Side chains at the interface of a minibinder

The starting design is an 81-residue minibinder that rests its third and fourth helices against a surface made mostly of loops. Its target is a phosphomevalonate dehydratase small subunit-like domain-containing protein from Bacillota, possibly just one domain of it. All structures here are models, and every binding outcome is a prediction drawn from them rather than a measurement.

Target sequence: MKKIRIKGRSEFPGCVQAEAIVSRKPLEGFTNCNFVHGYTTERNHPLFKVCYTDKVLVYPYPRGSGGFVYYGLGAKPAAFVHTESCPLTVNCAMTGRIPSMTDFEMDPLDYIETGDIVLVNADEGYIEITKRNQEVTI

Starting design: MSNKEILKIVKGGNKGADEYIKEKLGDKYDPENSVDLRKEVYVEFLDEIEEKLEVTEESDEEYDELSDLAVEVMKAYFAAN

Predicted starting complex, target first:
């Protein structure tokens, strides 16, 4: 079984493994997010109504004015992989108390697809990707 | 339910939600289940708002009103102790 390890920076400690869901687009941290059911309601979003509960949520960063506190109270990802670092990513991770990483040595978006299994080891500062068996083409 | 009715119940906090539930359930209302019942009501409201959002044009004034109402319902849900 092929595993890919990428080093990064811890935003909040923890070690967890789960199925990943991937978005190249940020998530609203206040409006257009249903924190009760755990999904975005933004119509054109890649994760529109895709539940993030107990998933490794791979995305750039949360947008908005701080509504992301509801991650800690509501439906909760298993971990964050923030593909871009900004002031809000650390605050989101800490407020939610969710294992989180950012500032990777290689772009996680080049390696992770929705359905892959991702170990997020924010205690040791790396992620480990197990690809689903997929046909290798071209 | 109308958006005005939902907003009125939500603005009444736990008391407003409990009054709505009592009116709806009558003799079947059990106050020992009040927290769970309030949460169920708010989920129903949120699901209804999302159904309306899906058929409302983003340029329509009602779209922003529904979006704001959904936020108020979520705030009430997380405060429904």
């Amino acid at each position: 079984m092929k595993k890919i390890r990428i080093k990064g920076r811890s935003e909040f400690p923890g070690c967890v493994q789960a199925e990943a869901i991937v978005s190249r687009k940020p998530l609203e941290g206040f409006t257009n997010c249903n924190f009760v059911h755990g999904y975005t309601t933004e119509r054109n979003h890649p994760l529109f109504k895709v539940c993030y509960t107990d998933k490794v949520l791979v995305y750039p960063y949360p947008r908005g004015s701080g509504g992301f506190v509801y991650y800690g109270l509501g439906a909760k990802p298993a971990a964050f992989v923030h593909t871009e670092s900004c002031p809000l990513t650390v605050n989101c991770a800490m407020t939610g108390r969710i294992p989180s990483m950012t500032d990777f040595e290689m772009d996680p978006l080049d390696y992770i697809e929705t359905g892959d299994i991702v170990l997020v080891n924010a205690d040791e500062g790396y992620i480990e990707i197990t690809k689903r068996n997929q046909e290798v083409t071209i | 339910m109308s958006n005005k009715e939902i907003l009125k119940i939500v603005k009444g906090g736990n008391k407003g939600a409990d009054e709505y539930i009592k009116e709806k359930l009558g003799d079947k209302y059990d106050p020992e289940n009040s927290v769970d019942l309030r949460k169920e009501v708010y989920v129903e409201f949120l699901d209804e708002i999302e159904e309306k959002l899906e058929v409302t044009e983003e340029s329509d004034e009602e779209y922003d009103e529904l979006s704001d109402l959904a936020v108020e319902v979520m705030k009430a849900y997380f405060a429904a102790n």

Binder helix 3 supplies mostly polar contacts, with the acids D47, E50 and E54 facing target H37, Y39 and K49. Binder helix 4 lays V71, M74, Y77 and F78 along the target loop from F30 to V36, and F78 also reaches a target helix. Each variant is compared with the baseline, the best design up to that point.

Q: Binder D47, on helix 3, hydrogen-bonds to target H37. What does D47→M do?

A: Computed binding goes down sharply, and the model cannot place the binder with confidence. Methionine is a poor hydrogen-bond partner, so losing the link to the histidine is a likely cause.

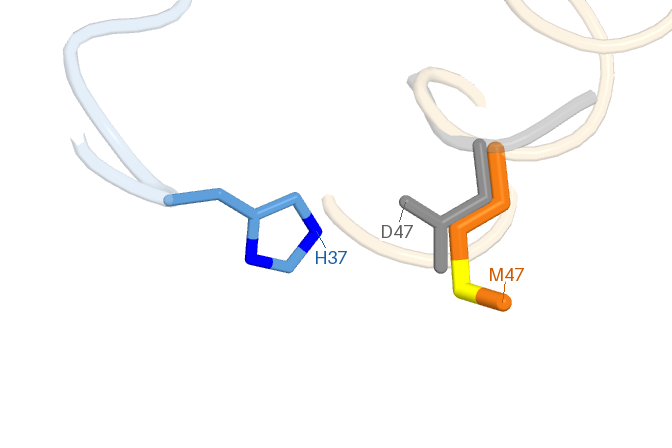
D47→M near target H37, overlaid on the baseline pose, with the old side chain in gray, the new one in orange and target residues in blue. Here and below, any dashes link polar atoms that lie close in one sampled model; the text counts only contacts that most of the models share.

Q: What about D47→I, again opposite target H37, together with E58→D, at a binder loop residue that grazes target R43?

A: The pair is strongly disfavored by the calculation, and no reliable pose emerges. Isoleucine cannot keep the hydrogen bond, though the shorter loop acid may share the blame.

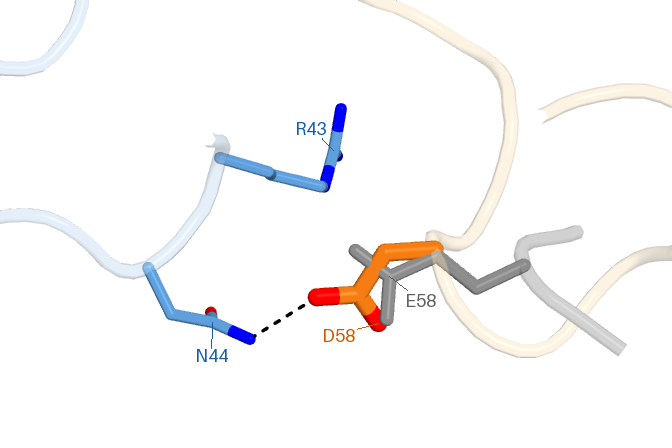
E58→D near target R43 and N44.

Q: Suppose the binder's hydrogen-bond partner for target H37 becomes another histidine, D47→H. What follows?

A: Predicted affinity is far lower, with the docking left uncertain. Polarity alone seems insufficient here, and aspartate's small size or negative charge may matter.

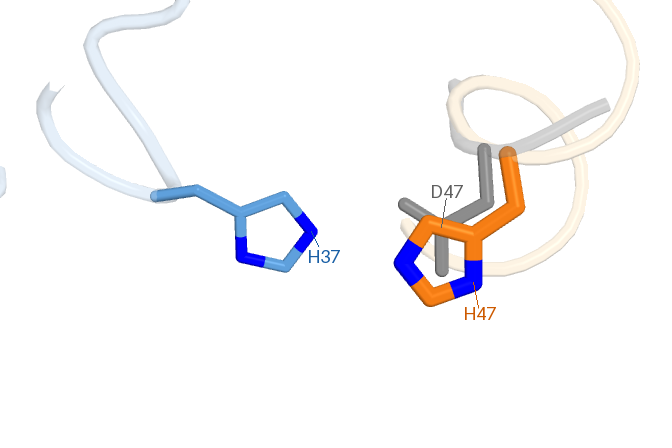
D47→H near target H37, overlaid on the baseline pose.

Q: Binder E54, on helix 3, forms a salt bridge with target K49. How does E54→L fare?

A: Computed binding is about the same, and the baseline stays. L54 lies against target F48 and has a backbone-mediated hydrogen bond with target R43, which may offset the missing salt bridge.

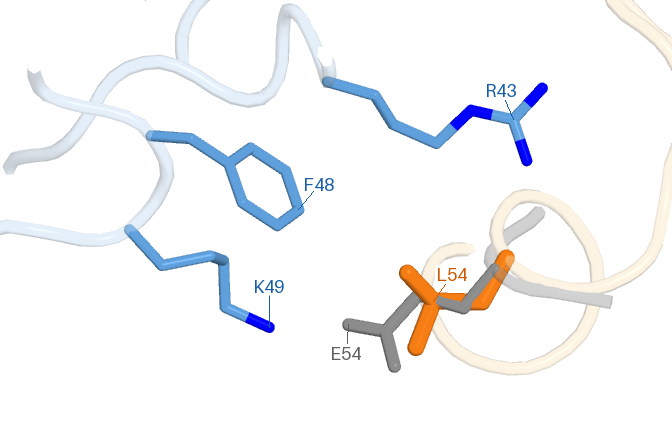
E54→L near target R43, F48 and K49.

Q: And if that acid facing target K49 takes the opposite charge, E54→K?

A: This variant is predicted to bind much more weakly and has no trustworthy pose. Since a neutral residue is tolerated, the likely trouble is repulsion from target K49 and R43.

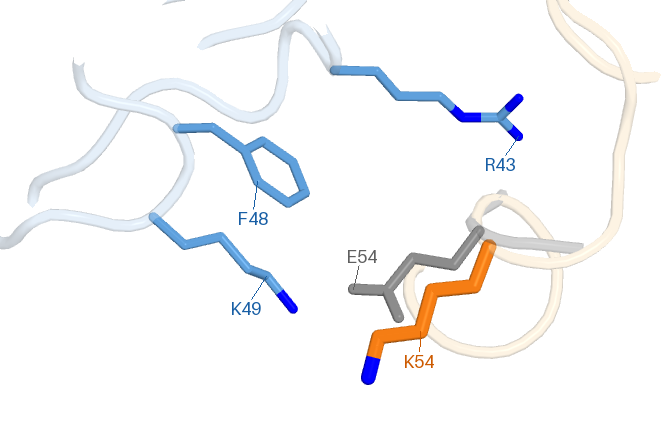
E54→K near target R43, F48 and K49, overlaid on the baseline pose.

Q: Binder E50, on helix 3, hydrogen-bonds to target N34 and Y39, packs against Y39 and T41, and pairs with K49. What comes of E50→Q plus E58→D, at the edge of target R43?

A: Together they are computed to be very unfavorable, and the binder's position is unresolved. Glutamine keeps glutamate's shape without its charge, which could weaken this network, but neither substitution is tested alone.

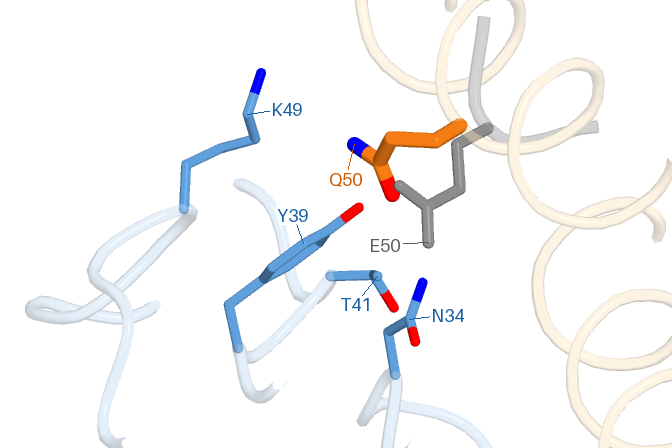
E50→Q near target N34, Y39, T41 and K49.

Q: Binder L46, on helix 3, touches target N34 and V36, while V71, on helix 4, touches F30 and T31. What happens with L46→R and V71→A?

A: Computed binding goes down steeply, with no dependable model of the complex. Arginine brings charge to a nonpolar contact and alanine offers less surface, so either could be responsible.

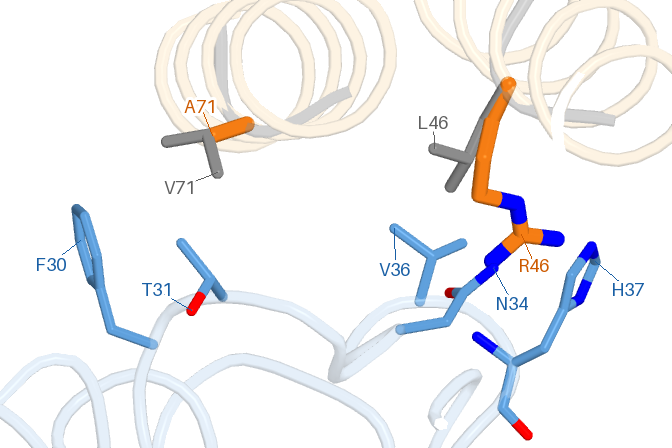
L46→R and V71→A near target F30, T31, N34, V36 and H37, overlaid on the baseline pose.

Q: Binder L53, on helix 3, has a backbone hydrogen bond with target R43, and F78 nestles among target F35, V36, Y70, L73 and G74. How do L53→F and F78→A fare together?

A: The calculation heavily disfavors them and finds no convincing pose. Removing the F78 ring probably empties a hydrophobic pocket, although the added bulk at 53 could also contribute.

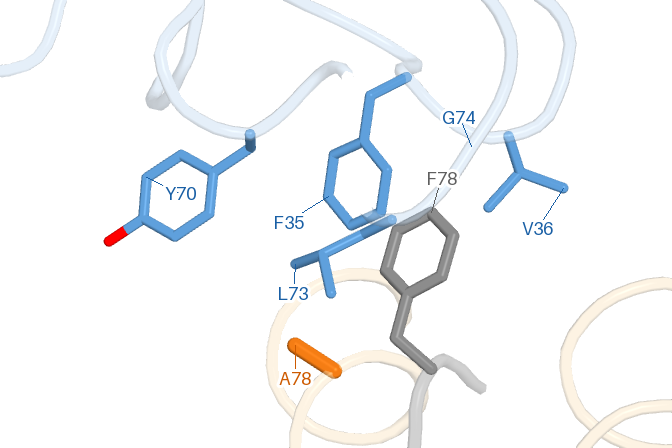
F78→A near target F35, V36, Y70, L73 and G74.

Q: Binder E50 bonds to target N34 and Y39, and both it and E54 pair with target K49. What is the effect of E50→K with E54→L?

A: Predicted affinity is much lower, and the pose is in doubt. E54→L alone makes little difference, so suspicion falls on E50→K, which puts a positive charge by target K49. Losing both acids at once may add to the cost.

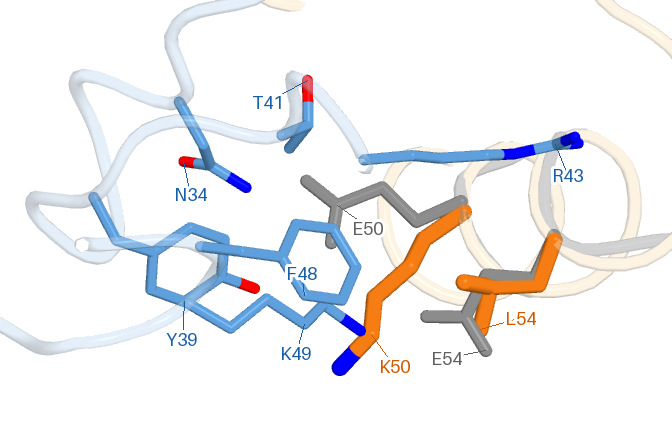
E50→K and E54→L near target N34, Y39, T41, R43, F48 and K49, overlaid on the baseline pose.

Q: Binder M74, on helix 4, rests against target C33, N34 and F35. What does M74→H bring?

A: Predicted affinity is essentially unchanged, so methionine stays. H74 hydrogen-bonds to the backbone of target F35 and contacts F35 and Y70. Meanwhile binder L46 loses its packing and D47 its bond to target H37, so gains and losses may cancel.

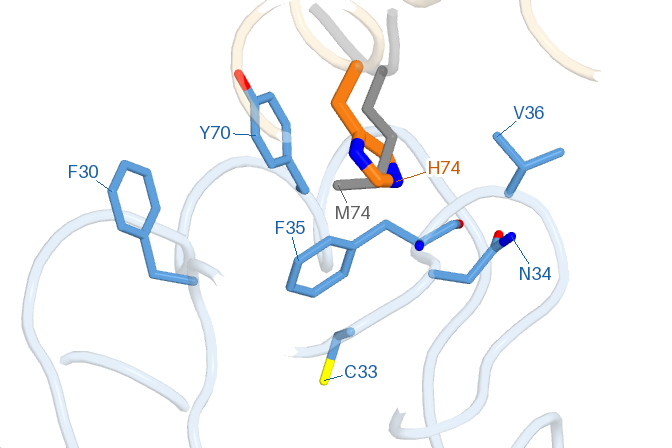
M74→H near target F30, C33, N34, F35, V36 and Y70.

Q: Take F78→Q by itself, at the binder ring held among target F35, V36, Y70, L73 and G74. What is the result?

A: The variant is predicted to bind far more weakly, with no settled placement. A flexible amide is probably a poor replacement for an aromatic ring among such hydrophobic neighbors.

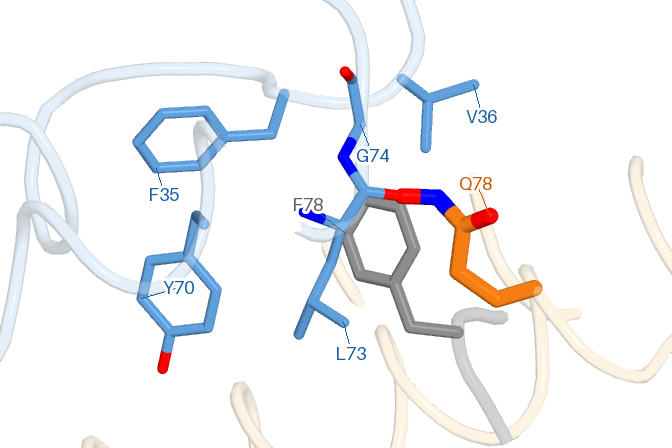
F78→Q near target F35, V36, Y70, L73 and G74.

Q: Binder L53 meets target R43 through a backbone hydrogen bond. How does L53→M compare?

A: It is favored by the calculation and becomes the baseline. M53 only brushes target R43, so its contacts do not explain the gain.

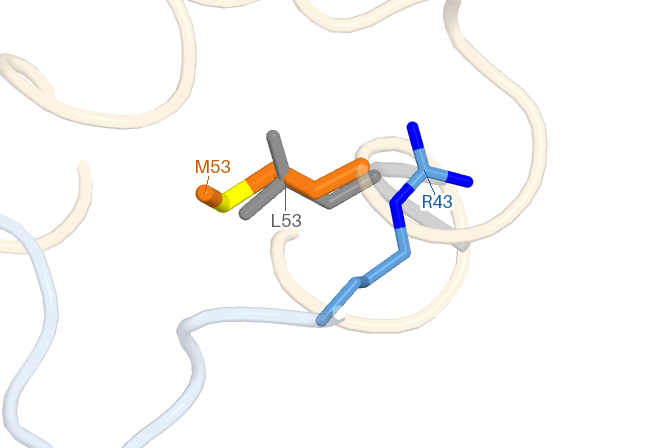
L53→M near target R43.

Q: In this baseline, binder E54 pairs with target K49, touches F48 and has a backbone hydrogen bond with R43. Binder S67, on helix 4, hydrogen-bonds to the backbone of target T31. What do E54→D and S67→L do?

A: Computed binding goes up, and both are carried forward. D54 keeps the salt bridge and L67 packs against target T31, while binder E50 loses touch with target T41 and K49. Added nonpolar contact or a better-placed acid may help, but the credit cannot be divided.

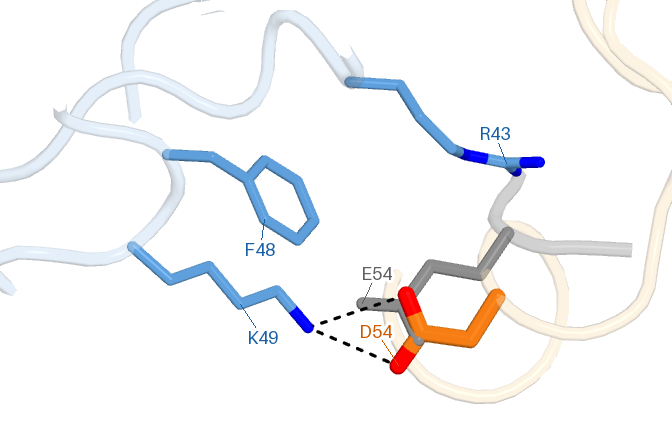
E54→D near target R43, F48 and K49.

Q: Binder Y63, on helix 4, makes only glancing contact with target T41 and R43. What follows from Y63→P?

A: The substitution is computed to be highly unfavorable, leaving no credible pose. Proline may disturb the helix, but the loss of the tyrosine ring could matter in itself.

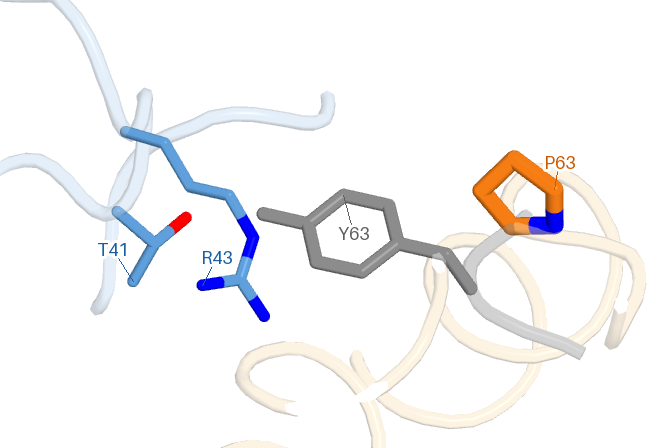
Y63→P near target T41 and R43.

Q: Binder E50 still hydrogen-bonds to target N34 and Y39 and lies against Y39. What if it is shortened, E50→D?

A: Predicted affinity is lower. D50 retains the hydrogen bond to target Y39 but not the packing or the bond to N34, and binder L46 also loses contact with N34. With the charge unchanged, reach appears to be what is missing.

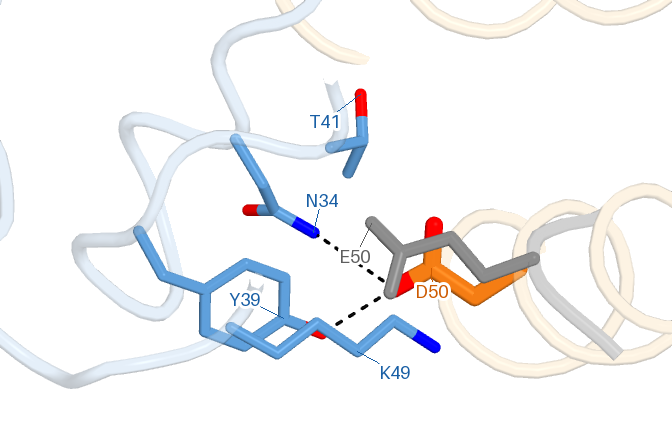
E50→D near target N34, Y39, T41 and K49.

Q: Binder E58 now leans on target R43 from its loop. How does E58→Y fare?

A: Computed binding goes down a long way, and the docking becomes unreliable. An acid plausibly suits the nearby arginine, whereas tyrosine removes that charge and adds bulk.

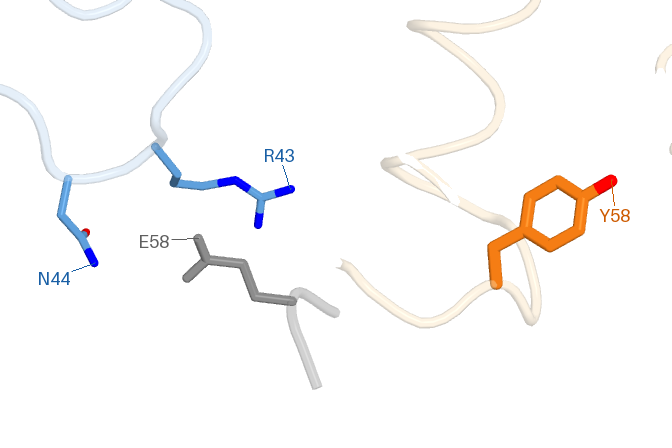
E58→Y near target R43 and N44, overlaid on the baseline pose.

Q: Binder Y77, on helix 4, covers target V36. What happens with Y77→E?

A: It is strongly disfavored by the calculation, which cannot settle on a pose. A valine offers a carboxylate no partner, so the aromatic surface probably suits it better.

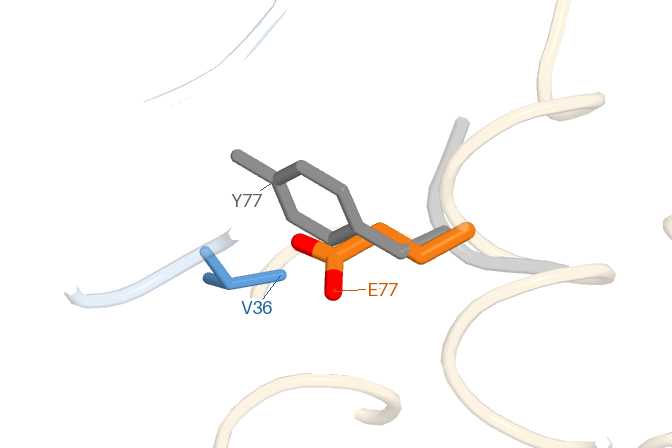
Y77→E near target V36, overlaid on the baseline pose.

Q: What about Y63→A, trimming the binder side chain that skims target T41 and R43?

A: This variant is predicted to bind much more weakly. A63 makes no consistent target contact. Binder E50 shifts its packing from target Y39 to T41, E58 leaves target R43, and M74 leaves target C33. Alanine suits helices, so the tyrosine itself seems important, perhaps as a support for the surrounding interface.

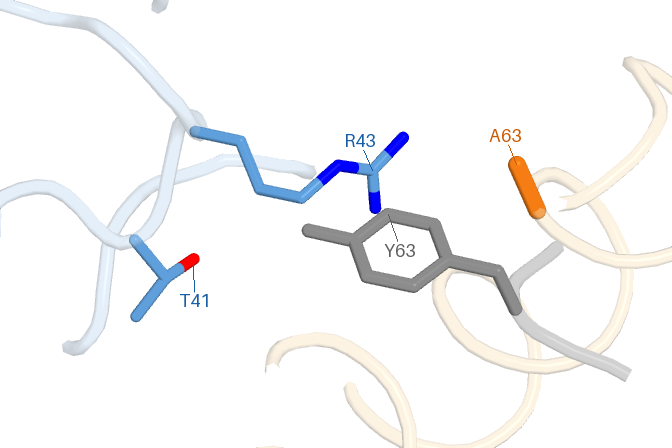
Y63→A near target T41 and R43.

Q: Binder M74 sits against target C33, N34 and F35. What does M74→Q do?

A: Predicted affinity is higher, and the substitution is kept. Q74 hydrogen-bonds to the backbone of target C33 and F35 and touches F30. Its amide can both donate and accept hydrogen bonds, and its flexibility may let it fit this loop with less disruption than histidine.

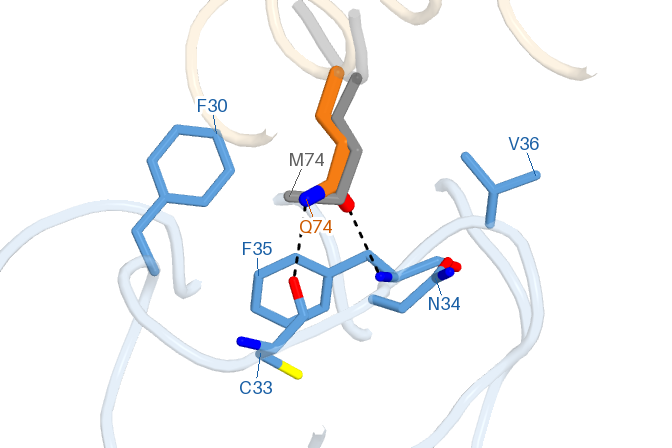
M74→Q near target F30, C33, N34, F35 and V36.

The best design overall carries L53→M, E54→D, S67→L and M74→Q. It is predicted to bind far more tightly than the starting design, and its interface is modeled with confidence.

Final design: MSNKEILKIVKGGNKGADEYIKEKLGDKYDPENSVDLRKEVYVEFLDEIEEKMDVTEESDEEYDELLDLAVEVQKAYFAAN

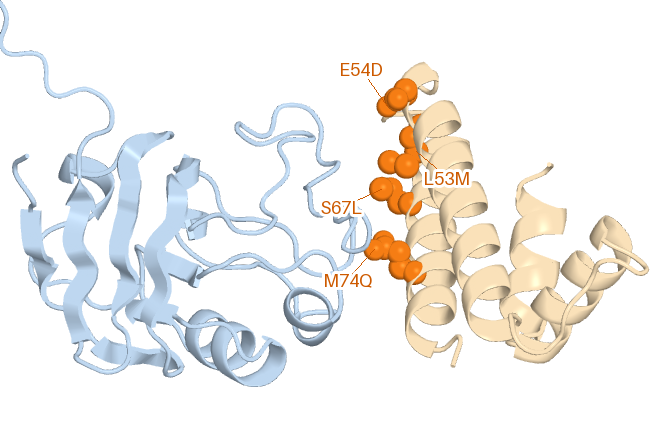
The final complex, with the target in pale blue, the binder in pale orange and the side chains that differ from the start as orange spheres.

What, then, does this target want? Along binder helix 3, the predictions favor acids: aspartate at 47 for target H37, and the longer glutamate at 50 for target N34 and Y39. Position 54, by target K49, accepts either acid or leucine, but lysine is disfavored. Near target R43, the predictions prefer methionine at 53, glutamate at 58 and tyrosine at 63, although the contacts at 53 and 63 look modest.

On helix 4, they favor aromatic rings at 77, over target V36, and at 78, in the pocket around target F35 and Y70. Position 74 does best with glutamine, which engages the target loop's backbone. Nonpolar L46, L67 and V71 complete the binder's packing, though each is tested only in a paired substitution.

The changes to avoid, on these predictions, are placing positive charge near target K49, replacing the acid at 47, shortening the one at 50, and stripping the rings from 63, 77 or 78.